Researcher: The target is pyrroline-5-carboxylate reductase from Bacilli: MKKILFIGAGSMAEALIQGWIKQKVFSPQEIYVTNRSDKERLHFLQETYGIHCMFDQAIYRQADLIILAMKPKDAIAAMRELKPKITPQSAILSILAGIGIGTITELLGSRPVARVMPNTSATIGMSASGIAFNNEVSTAQRILFLQLLEAVGSVIEVDEDQLHAVTALSGSGPAYIYYLMEAFERVGTEVGLSKDTVRLLMTQTLAGTAEMLKQSEEEPDVLRKKVTSPGGTTEAGIQALEQYQFNEAIEACIKEAEARSRSLANG

The starting nanobody, numbered sequentially along its chain, is: QVQLVESGGGLVRTGGSLRLSCAASGSTLSDYLVKWYRQAPGLQREWIATILVDGSTWYASSVEGRFTGSRENEETVYLYLNNLEPEDTAVYYCEVRDVLERRDYWGQGTQVTVSS

The two are predicted to dock like this:
């Protein structure tokens, strides 16, 4: 695998490029990037990472791996334009939301396809990604794709249909967490701390508890109980969350996000 | 569990050559991306080569053109060190990551010493 072609140059494409170069998976000289019209963006990527942004059309036929990273709304038109430029042998890695493997093979022809749902933390090398493969992906290619996504965070292989759940959880998860942090900052200032103090305290608490979950073999309910003394402040807070239907809100949140993901993929 | 063993190090004169080997006890390396690192005394570990599952390779600029990685069989990955210089003196390690188990495997290292 010697030539990597990105179709699209957004922040997720940049996150992949940065992670692959940093983790020594690919040389910058093996990476080619194009987009529809934003020359300043391509120039920035070339200067920053040393990748190719102005290249001969022959590269399309030479690409061993093509990354579909355009905006989903542009995907159909871009794939129709791409089809006559590429060989049948190139493999596809798609980060397109809502565009299924079946659509990709319909438009680009039968070939190895991996479909990935990363999240925005990929930009700092901390993605939580789900990946699905079609039956043309070889064992060697599967291992390579898993390594490629691990370069920007954690990756879990799932069935393609399960990517809707991945989208609802880790895809949208950053937004749910930011929304939670907005509430902490608002209420924290009401109880007498500055906004900056609340942000520092709660950001560190979030990072620390995430690391505790990663290192512990204990279930989250056990970890929660260990910091909850009878009659204490934590118990009072948890009881308030339960009284205000926190668990039901989370259930509705995830189920609605998954349903929307399915709806958008169908039509 | 995978246990990696590097071998092939030794003492060589400037301009000489060595072949390093990376092998897994009781397993193969055919399904793993293999990286080579080296660590000179008092310095941080330096990446020097990556050998992809399909046999494709790429190298740090300090060794490009002189070092060649290869997969010649399913059990062993090689690193050919040519035109060695005193600055190449280091302990050489191979590293494999199992992305499914999320585990890094490192060998014990093999010493390469290049005399003037």
């Amino acid at each position: 695998m010697k030539k990597i072609l990105f179709i699209g140059a957004g922040s997720m494409a940049e996150a992949l490029i940065q992670g692959w170069i940093k983790q020594k998976v690919f040389s910058p000289q093996e990476i080619y990037v194009t987009n529809r019209s934003d020359k300043e963006r391509l120039h920035f990527l070339q200067e920053t990472y040393g990748i190719h942004c102005m290249f001969d059309q022959a590269i399309y036929r030479q690409a061993d791996l093509i990354i579909l990273a355009m905006k989903p709304k542009d995907a159909i038109a871009a794939m129709r334009e791409l089809k006559p430029k590429i060989t049948p042998q190139s493999a596809i890695l798609s980060i397109l939301a809502g565009i299924g493997i079946g659509t990709i093979t319909e438009l680009l022809g039968s070939r190895p396809v991996a479909r990935v749902m990363p999240n925005t933390s990929a930009t700092i090398g901390m993605s939580a990604s789900g990946i699905a493969f079609n039956n043309e992906v070889s064992t060697a290619q599967r291992i390579l794709f898993l390594q490629l996504l691990e370069a920007v965070g954690s990756v879990i292989e799932v069935d393609e249909d399960q990517l809707h759940a991945v989208t609802a959880l880790s895809g949208s998860g950053p937004a749910y967490i930011y929304y939670l942090m907005e509430a902490f900052e608002r209420v924290g200032t009401e109880v007498g701390l500055s906004k900056d103090t609340v942000r520092l305290l709660m950001t560190q608490t979030l990072a620390g508890t995430a690391e505790m979950l990663k290192q512990s073999e204990e279930e989250p309910d056990v970890l929660r109980k260990k910091v909850t003394s009878p009659g204490g402040t934590t118990e009072a807070g948890i009881q308030a969350l339960e009284q205000y239907q926190f668990n039901e809100a989370i259930e509705a949140c995830i189920k609605e996000a998954e349903a929307r993901s399915r709806s958008l993929a169908n039509g | 569990q995978v246990q990696l063993v590097e071998s092939g190090g030794g003492l060589v004169r400037t301009g000489g050559s060595l072949r390093l080997s990376c092998a897994a006890s009781g397993s193969t390396l055919s399904d793993y991306l293999v990286k080579w690192y080296r660590q000179a005394p008092g310095l941080q570990r330096e990446w020097i080569a990556t050998i992809l599952v399909d046999g494709s390779t790429w190298y740090a600029s300090s060794v490009e053109g002189r070092f060649t990685g290869s997969r010649e069989n399913e059990e062993t990955v090689y690193l050919y060190l040519n035109n060695l210089e005193p600055e190449d003196t280091a302990v050489y390690y191979c590293e494999v990551r199992d992305v499914l188990e999320r585990r890094d495997y490192w060998g014990q290292g093999t010493q390469v010493t290049v005399s003037s």

Modeller: All structures and outcomes here are computed, with each verdict resting on a score for the predicted interface and not on a measurement.

Researcher: What happens when the binder takes Leu33 to Ile in CDR1 and Arg97 to Ser in CDR3?

Modeller: Predicted affinity decreases. In the starting design, Leu33 rests against the target's Gln147, and Arg97 forms a salt bridge with the target's Glu150. The mutant cannot be placed reliably, so its contacts are unknown. Serine is too short and lacks the charge to keep that bridge, which is a plausible cost, but the two substitutions cannot be judged separately. Neither is kept.

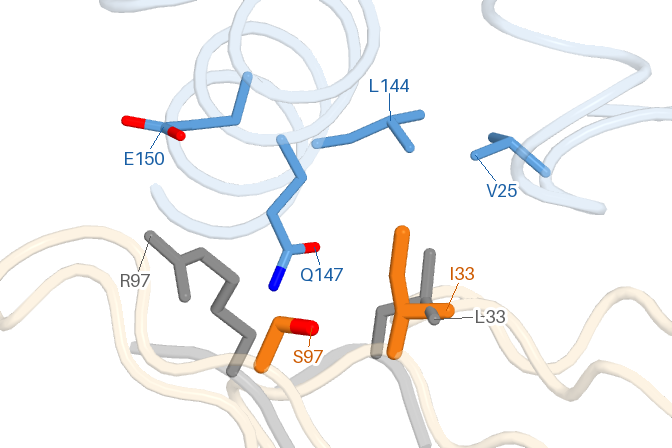
Leu33 to Ile and Arg97 to Ser near target Gln147 and Glu150, with old side chains gray, new ones orange and target residues blue. Here and below, any dashes link polar atoms that lie close in one sampled model; only those that persist from model to model count as bonds in the text.

Researcher: How about Thr50 to Asn with Val53 to Ile, both in CDR2?

Modeller: This mutant is inferior to the start by the score. Thr50 originally hydrogen-bonds to the backbone of target Lys24, while Val53 lies against target Ala140. Both replacements are larger and might fit those places poorly, but there is no dependable structure to show whether either does.

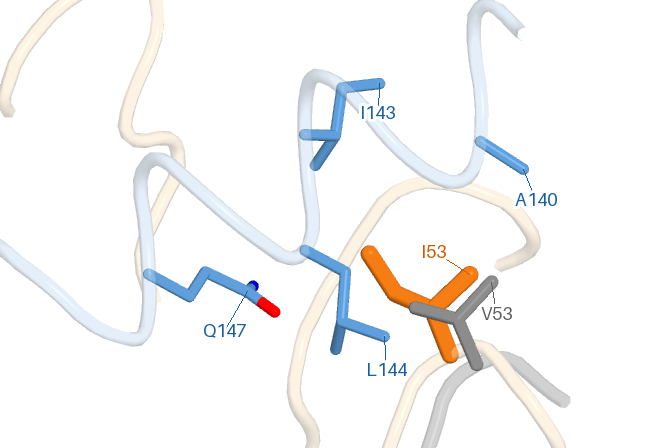
Val53 to Ile, with target Ala140, Ile143, Leu144 and Gln147.

Researcher: And Thr50 to Ala alone?

Modeller: By the model, it is less likely to bind, so threonine stays. Alanine has no hydroxyl to offer the backbone of target Lys24. The mutant's placement is uncertain, but the result suggests that this hydrogen bond is worth preserving.

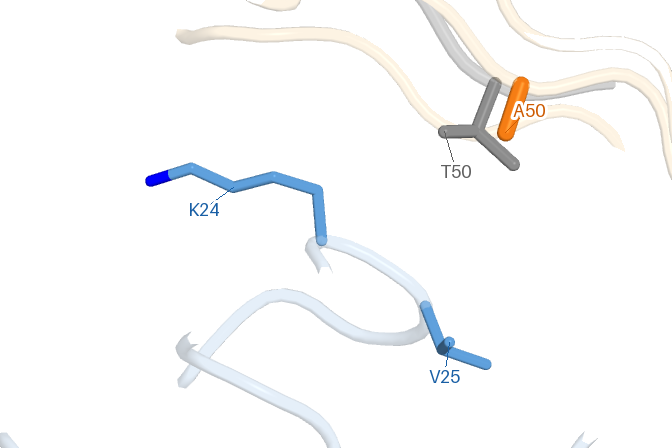
Thr50 to Ala beside target Lys24 and Val25.

Researcher: What does Leu33 to Ala do in CDR1?

Modeller: The modelled interface deteriorates. Leucine reaches target Gln147, and a lone methyl group probably leaves a gap there. That is an inference from size, since the model settles on no clear arrangement for the mutant.

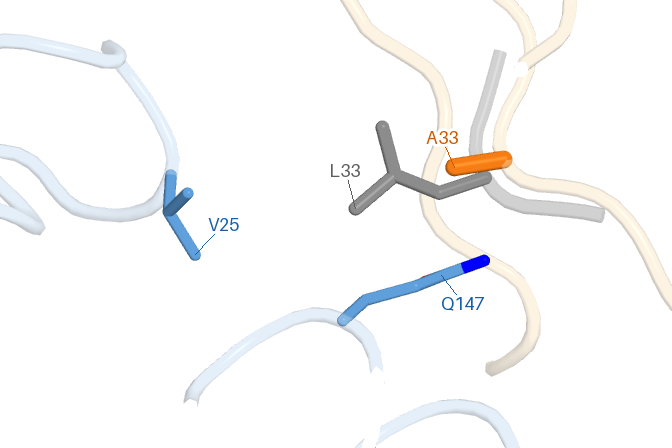
Leu33 to Ala, with target Val25 and Gln147.

Researcher: What about Arg102 to Tyr in CDR3?

Modeller: Predicted affinity decreases, leaving the start as the running best. Arg102 hydrogen-bonds to the backbone of Val155, in a strand of the target. Arginine's long, flexible chain and several donor groups may suit that backbone better than a rigid ring does, although where the tyrosine would sit is unresolved.

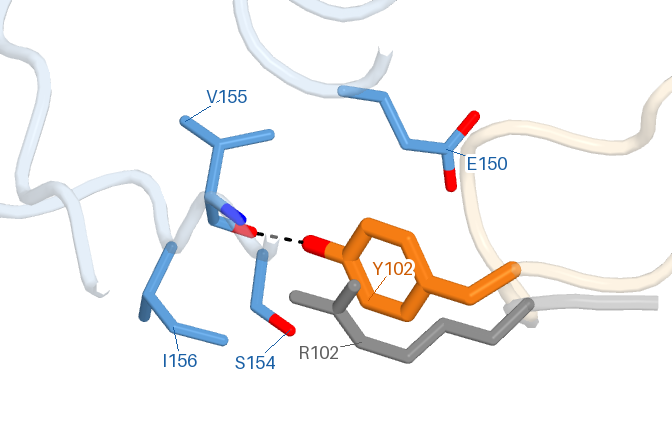
Arg102 to Tyr near target Glu150, Ser154, Val155 and Ile156.

Researcher: How does Asp31 to Tyr in CDR1 fare?

Modeller: The modelled interface improves, and this mutant becomes the running best. Aspartate touches Ile143 on a target helix, whereas tyrosine covers both Ile143 and Thr139, a turn away. A broad aromatic ring is probably a better partner for that nonpolar isoleucine than a small charged group, which is costly to shield from water.

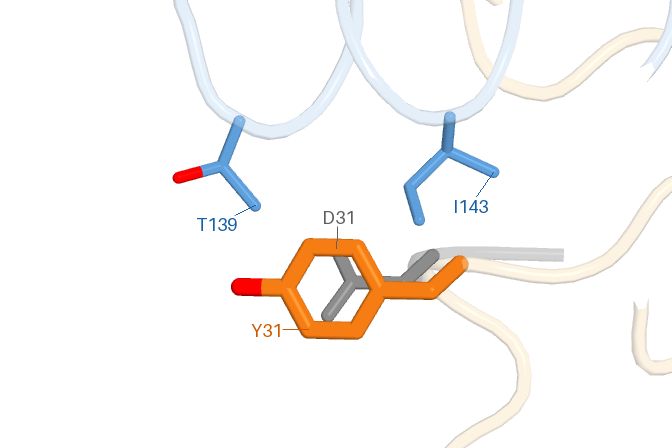
Asp31 to Tyr, with target Thr139 and Ile143.

Researcher: With Tyr31 in place, what comes of changing its neighbour, Tyr32 to Trp?

Modeller: That is inferior to the running best by the score, and it is dropped. Tyr32 only grazes target Gln147. The larger ring may be hard to accommodate in the loop, but the prediction gives no trustworthy contacts for it.

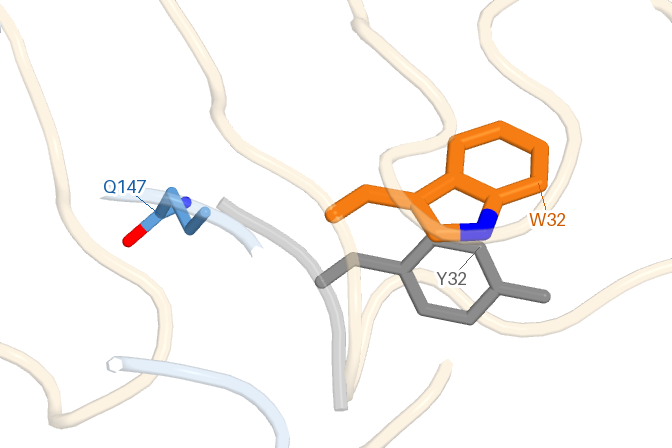
Tyr32 to Trp beside target Gln147.

Researcher: And Leu33 to Tyr, one position along?

Modeller: The model makes it less likely to bind, so leucine remains. In the running best, Leu33 makes only glancing contact with target Val25 and Gln147, and the tyrosine mutant has no well-defined placement. Since alanine also loses here, the site may prefer a medium-sized side chain to either a tiny one or a bulky ring.

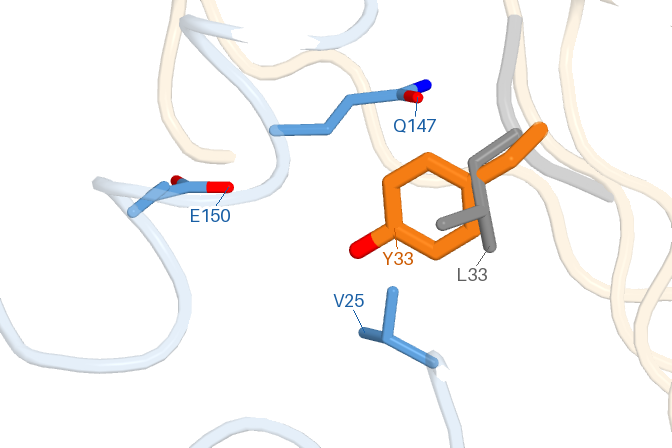
Leu33 to Tyr, with target Val25, Gln147 and Glu150.

Researcher: What is the effect of Asp54 to Val in CDR2 together with Val99 to Ala in CDR3?

Modeller: Predicted affinity decreases sharply, and both are discarded. Asp54 hydrogen-bonds to the backbone of target Met1, and Val99 sits against target Gln147 and Glu150. Valine at 54 has no polar side-chain group for such a bond, and alanine at 99 offers the helix less surface. Either loss or both could be responsible, and the mutant's structure is too uncertain to say more.

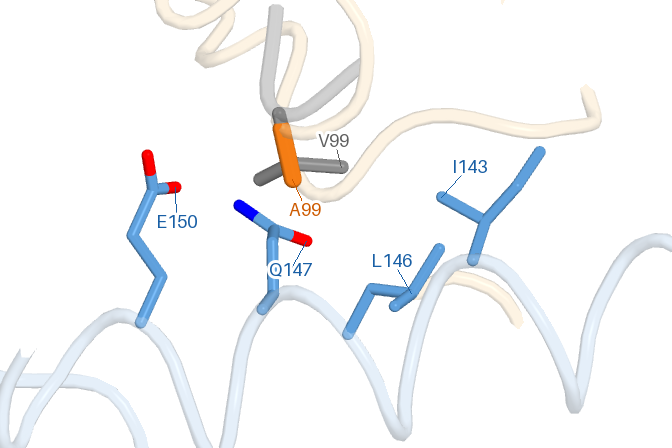
Val99 to Ala, with target Ile143, Leu146, Gln147 and Glu150.

Researcher: What about Leu52 to Ile in CDR2?

Modeller: The score is essentially unchanged, and the running best keeps leucine. Leu52 contacts Val25 and Phe26 in a target loop, while isoleucine retains only Phe26. The contact from this position to Val25 therefore seems to contribute little.

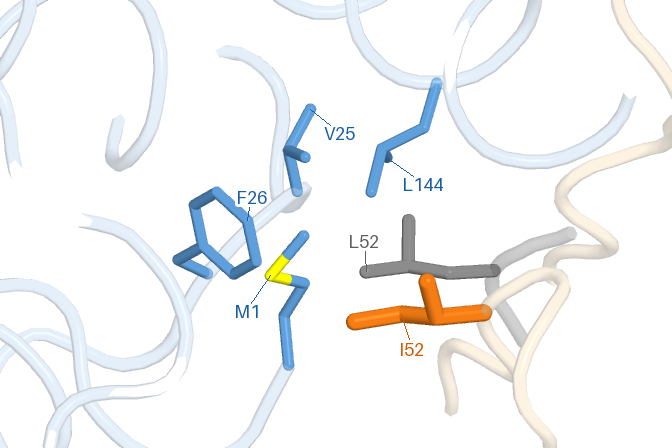
Leu52 to Ile near target Met1, Val25, Phe26 and Leu144.

Researcher: How do Tyr32 to Asn and Leu33 to Met do together in CDR1?

Modeller: Predicted affinity increases greatly, and both pass into the running best. Asn32 just brushes target Gln147, as tyrosine does. Met33 settles against target Val25 and Gln147, which leucine only skims, while the binder's Trp58 loses its contact with target Pro28. Methionine's flexible chain may fit more closely, but this mutant cannot show which substitution brings the gain.

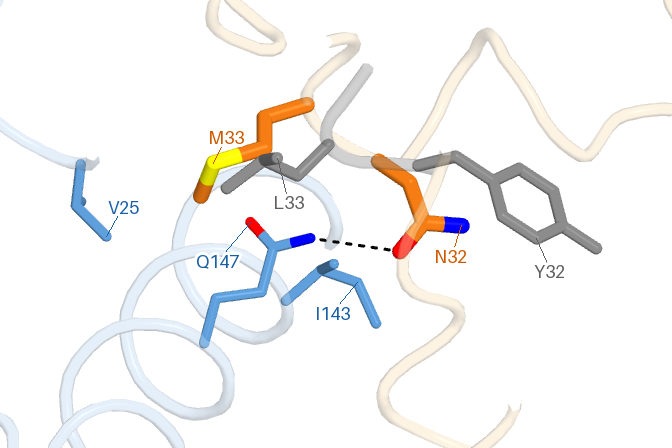
Tyr32 to Asn and Leu33 to Met, with target Val25, Ile143 and Gln147.

Researcher: What follows from Val53 to Pro in CDR2?

Modeller: The mutant is superior by the score and becomes the running best. Valine's contact with target Ala140 disappears, and proline finds no consistent partner. Nearby, the binder's Trp58 gains contacts with target Ile21 and Pro28 but gives up a hydrogen bond to the backbone of target Val25. Proline restricts the backbone, so it may help indirectly by shaping the loop that presents Trp58.

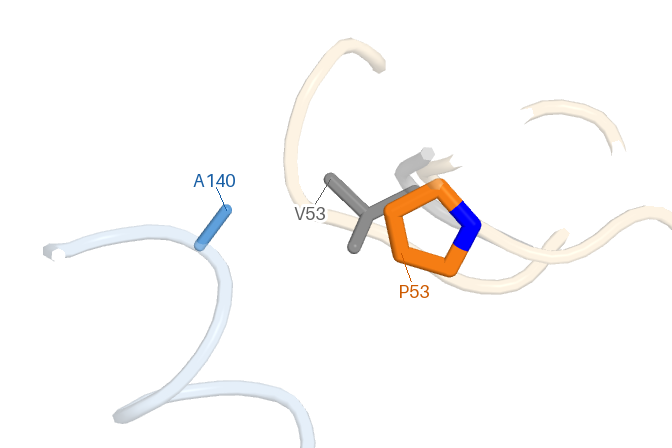
Val53 to Pro beside target Ala140.

Researcher: And Met33 to Leu, restoring the original residue there?

Modeller: Predicted affinity holds about level, and Met33 is retained. Leucine now lies against target Val25 and Gln147 just as methionine does, so either medium-sized hydrophobic chain appears to serve. This hints that Tyr32 to Asn matters in the earlier gain, though its contacts do not explain why, and Pro53 has since changed the background.

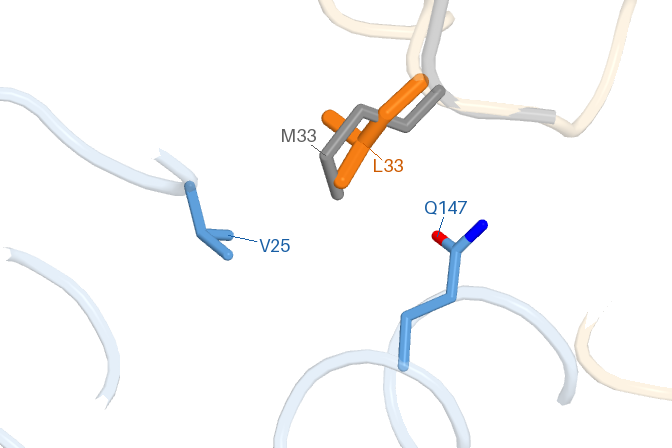
Met33 to Leu, with target Val25 and Gln147.

Researcher: What does Leu52 to Ser do in CDR2?

Modeller: By the model, it is about as likely to bind, and the running best stays as it is. Serine loses leucine's contact with target Phe26 and scarcely reaches target Val25, and the binder's Trp58 also stops resting on Val25. The lost contacts do not account for the level outcome, but with the isoleucine result it suggests that position 52 is tolerant.

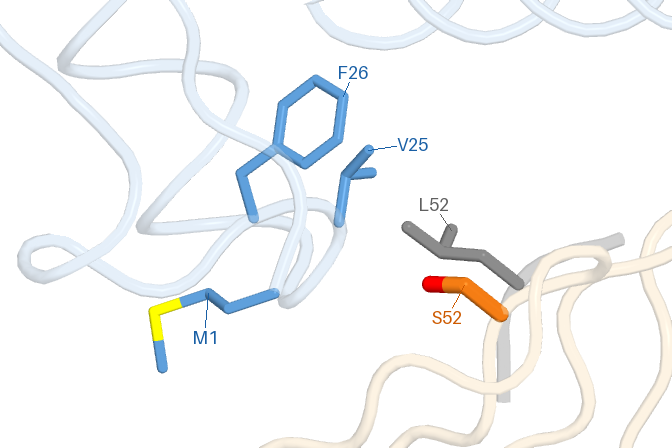
Leu52 to Ser near target Met1, Val25 and Phe26.

Researcher: Which design is best overall?

Modeller: It is the one carrying Asp31 to Tyr, Tyr32 to Asn, Leu33 to Met and Val53 to Pro. It is far superior to the start by the score, and its interface is predicted with moderate confidence. Its sequence is: QVQLVESGGGLVRTGGSLRLSCAASGSTLSYNMVKWYRQAPGLQREWIATILPDGSTWYASSVEGRFTGSRENEETVYLYLNNLEPEDTAVYYCEVRDVLERRDYWGQGTQVTVSS

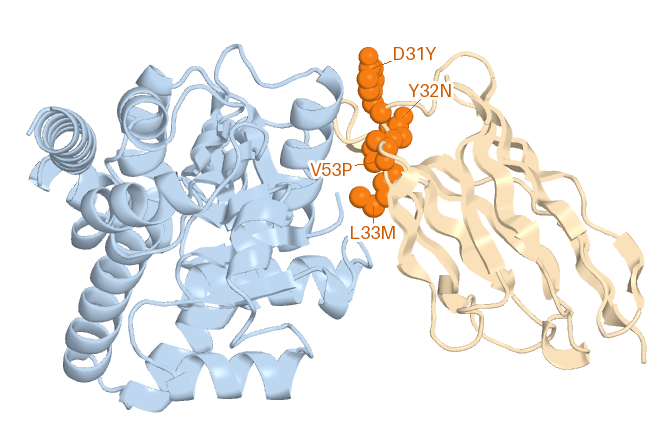
The whole final complex, with the target pale blue, the binder pale orange and the side chains that differ from the start as orange spheres.

Researcher: What does this target want from a binder?

Modeller: Along the target helix from Thr139 to Glu150, the predictions favor tyrosine at binder position 31, where it ends up covering target Thr139, Ala140 and Ile143. At 33 they favor methionine or leucine, spanning target Val25 and Gln147. They also favor proline at 53 and probably asparagine at 32, although neither makes much direct contact.

Near the target's N-terminus, the favored design keeps polar Lys35, Thr50 and Asp54 to hydrogen-bond with the target backbone at Gln23, Lys24 and Met1, respectively. Its Trp47 leans on target Lys24, and its Trp58 spreads over target Ile21 and Lys24 through Pro28. In CDR3, Arg97 pairs with target Glu150, Val99 fits against the helix and Arg102 reaches the backbone of target Val155. The case for Lys35 and the two tryptophans rests on contacts alone, while position 52 accepts leucine, isoleucine or serine.

The predictions argue against alanine or tyrosine at 33, tryptophan at 32, alanine at 50 and tyrosine at 102. They also suggest caution in replacing Asp54, Arg97 or Val99, though that evidence comes only from paired substitutions.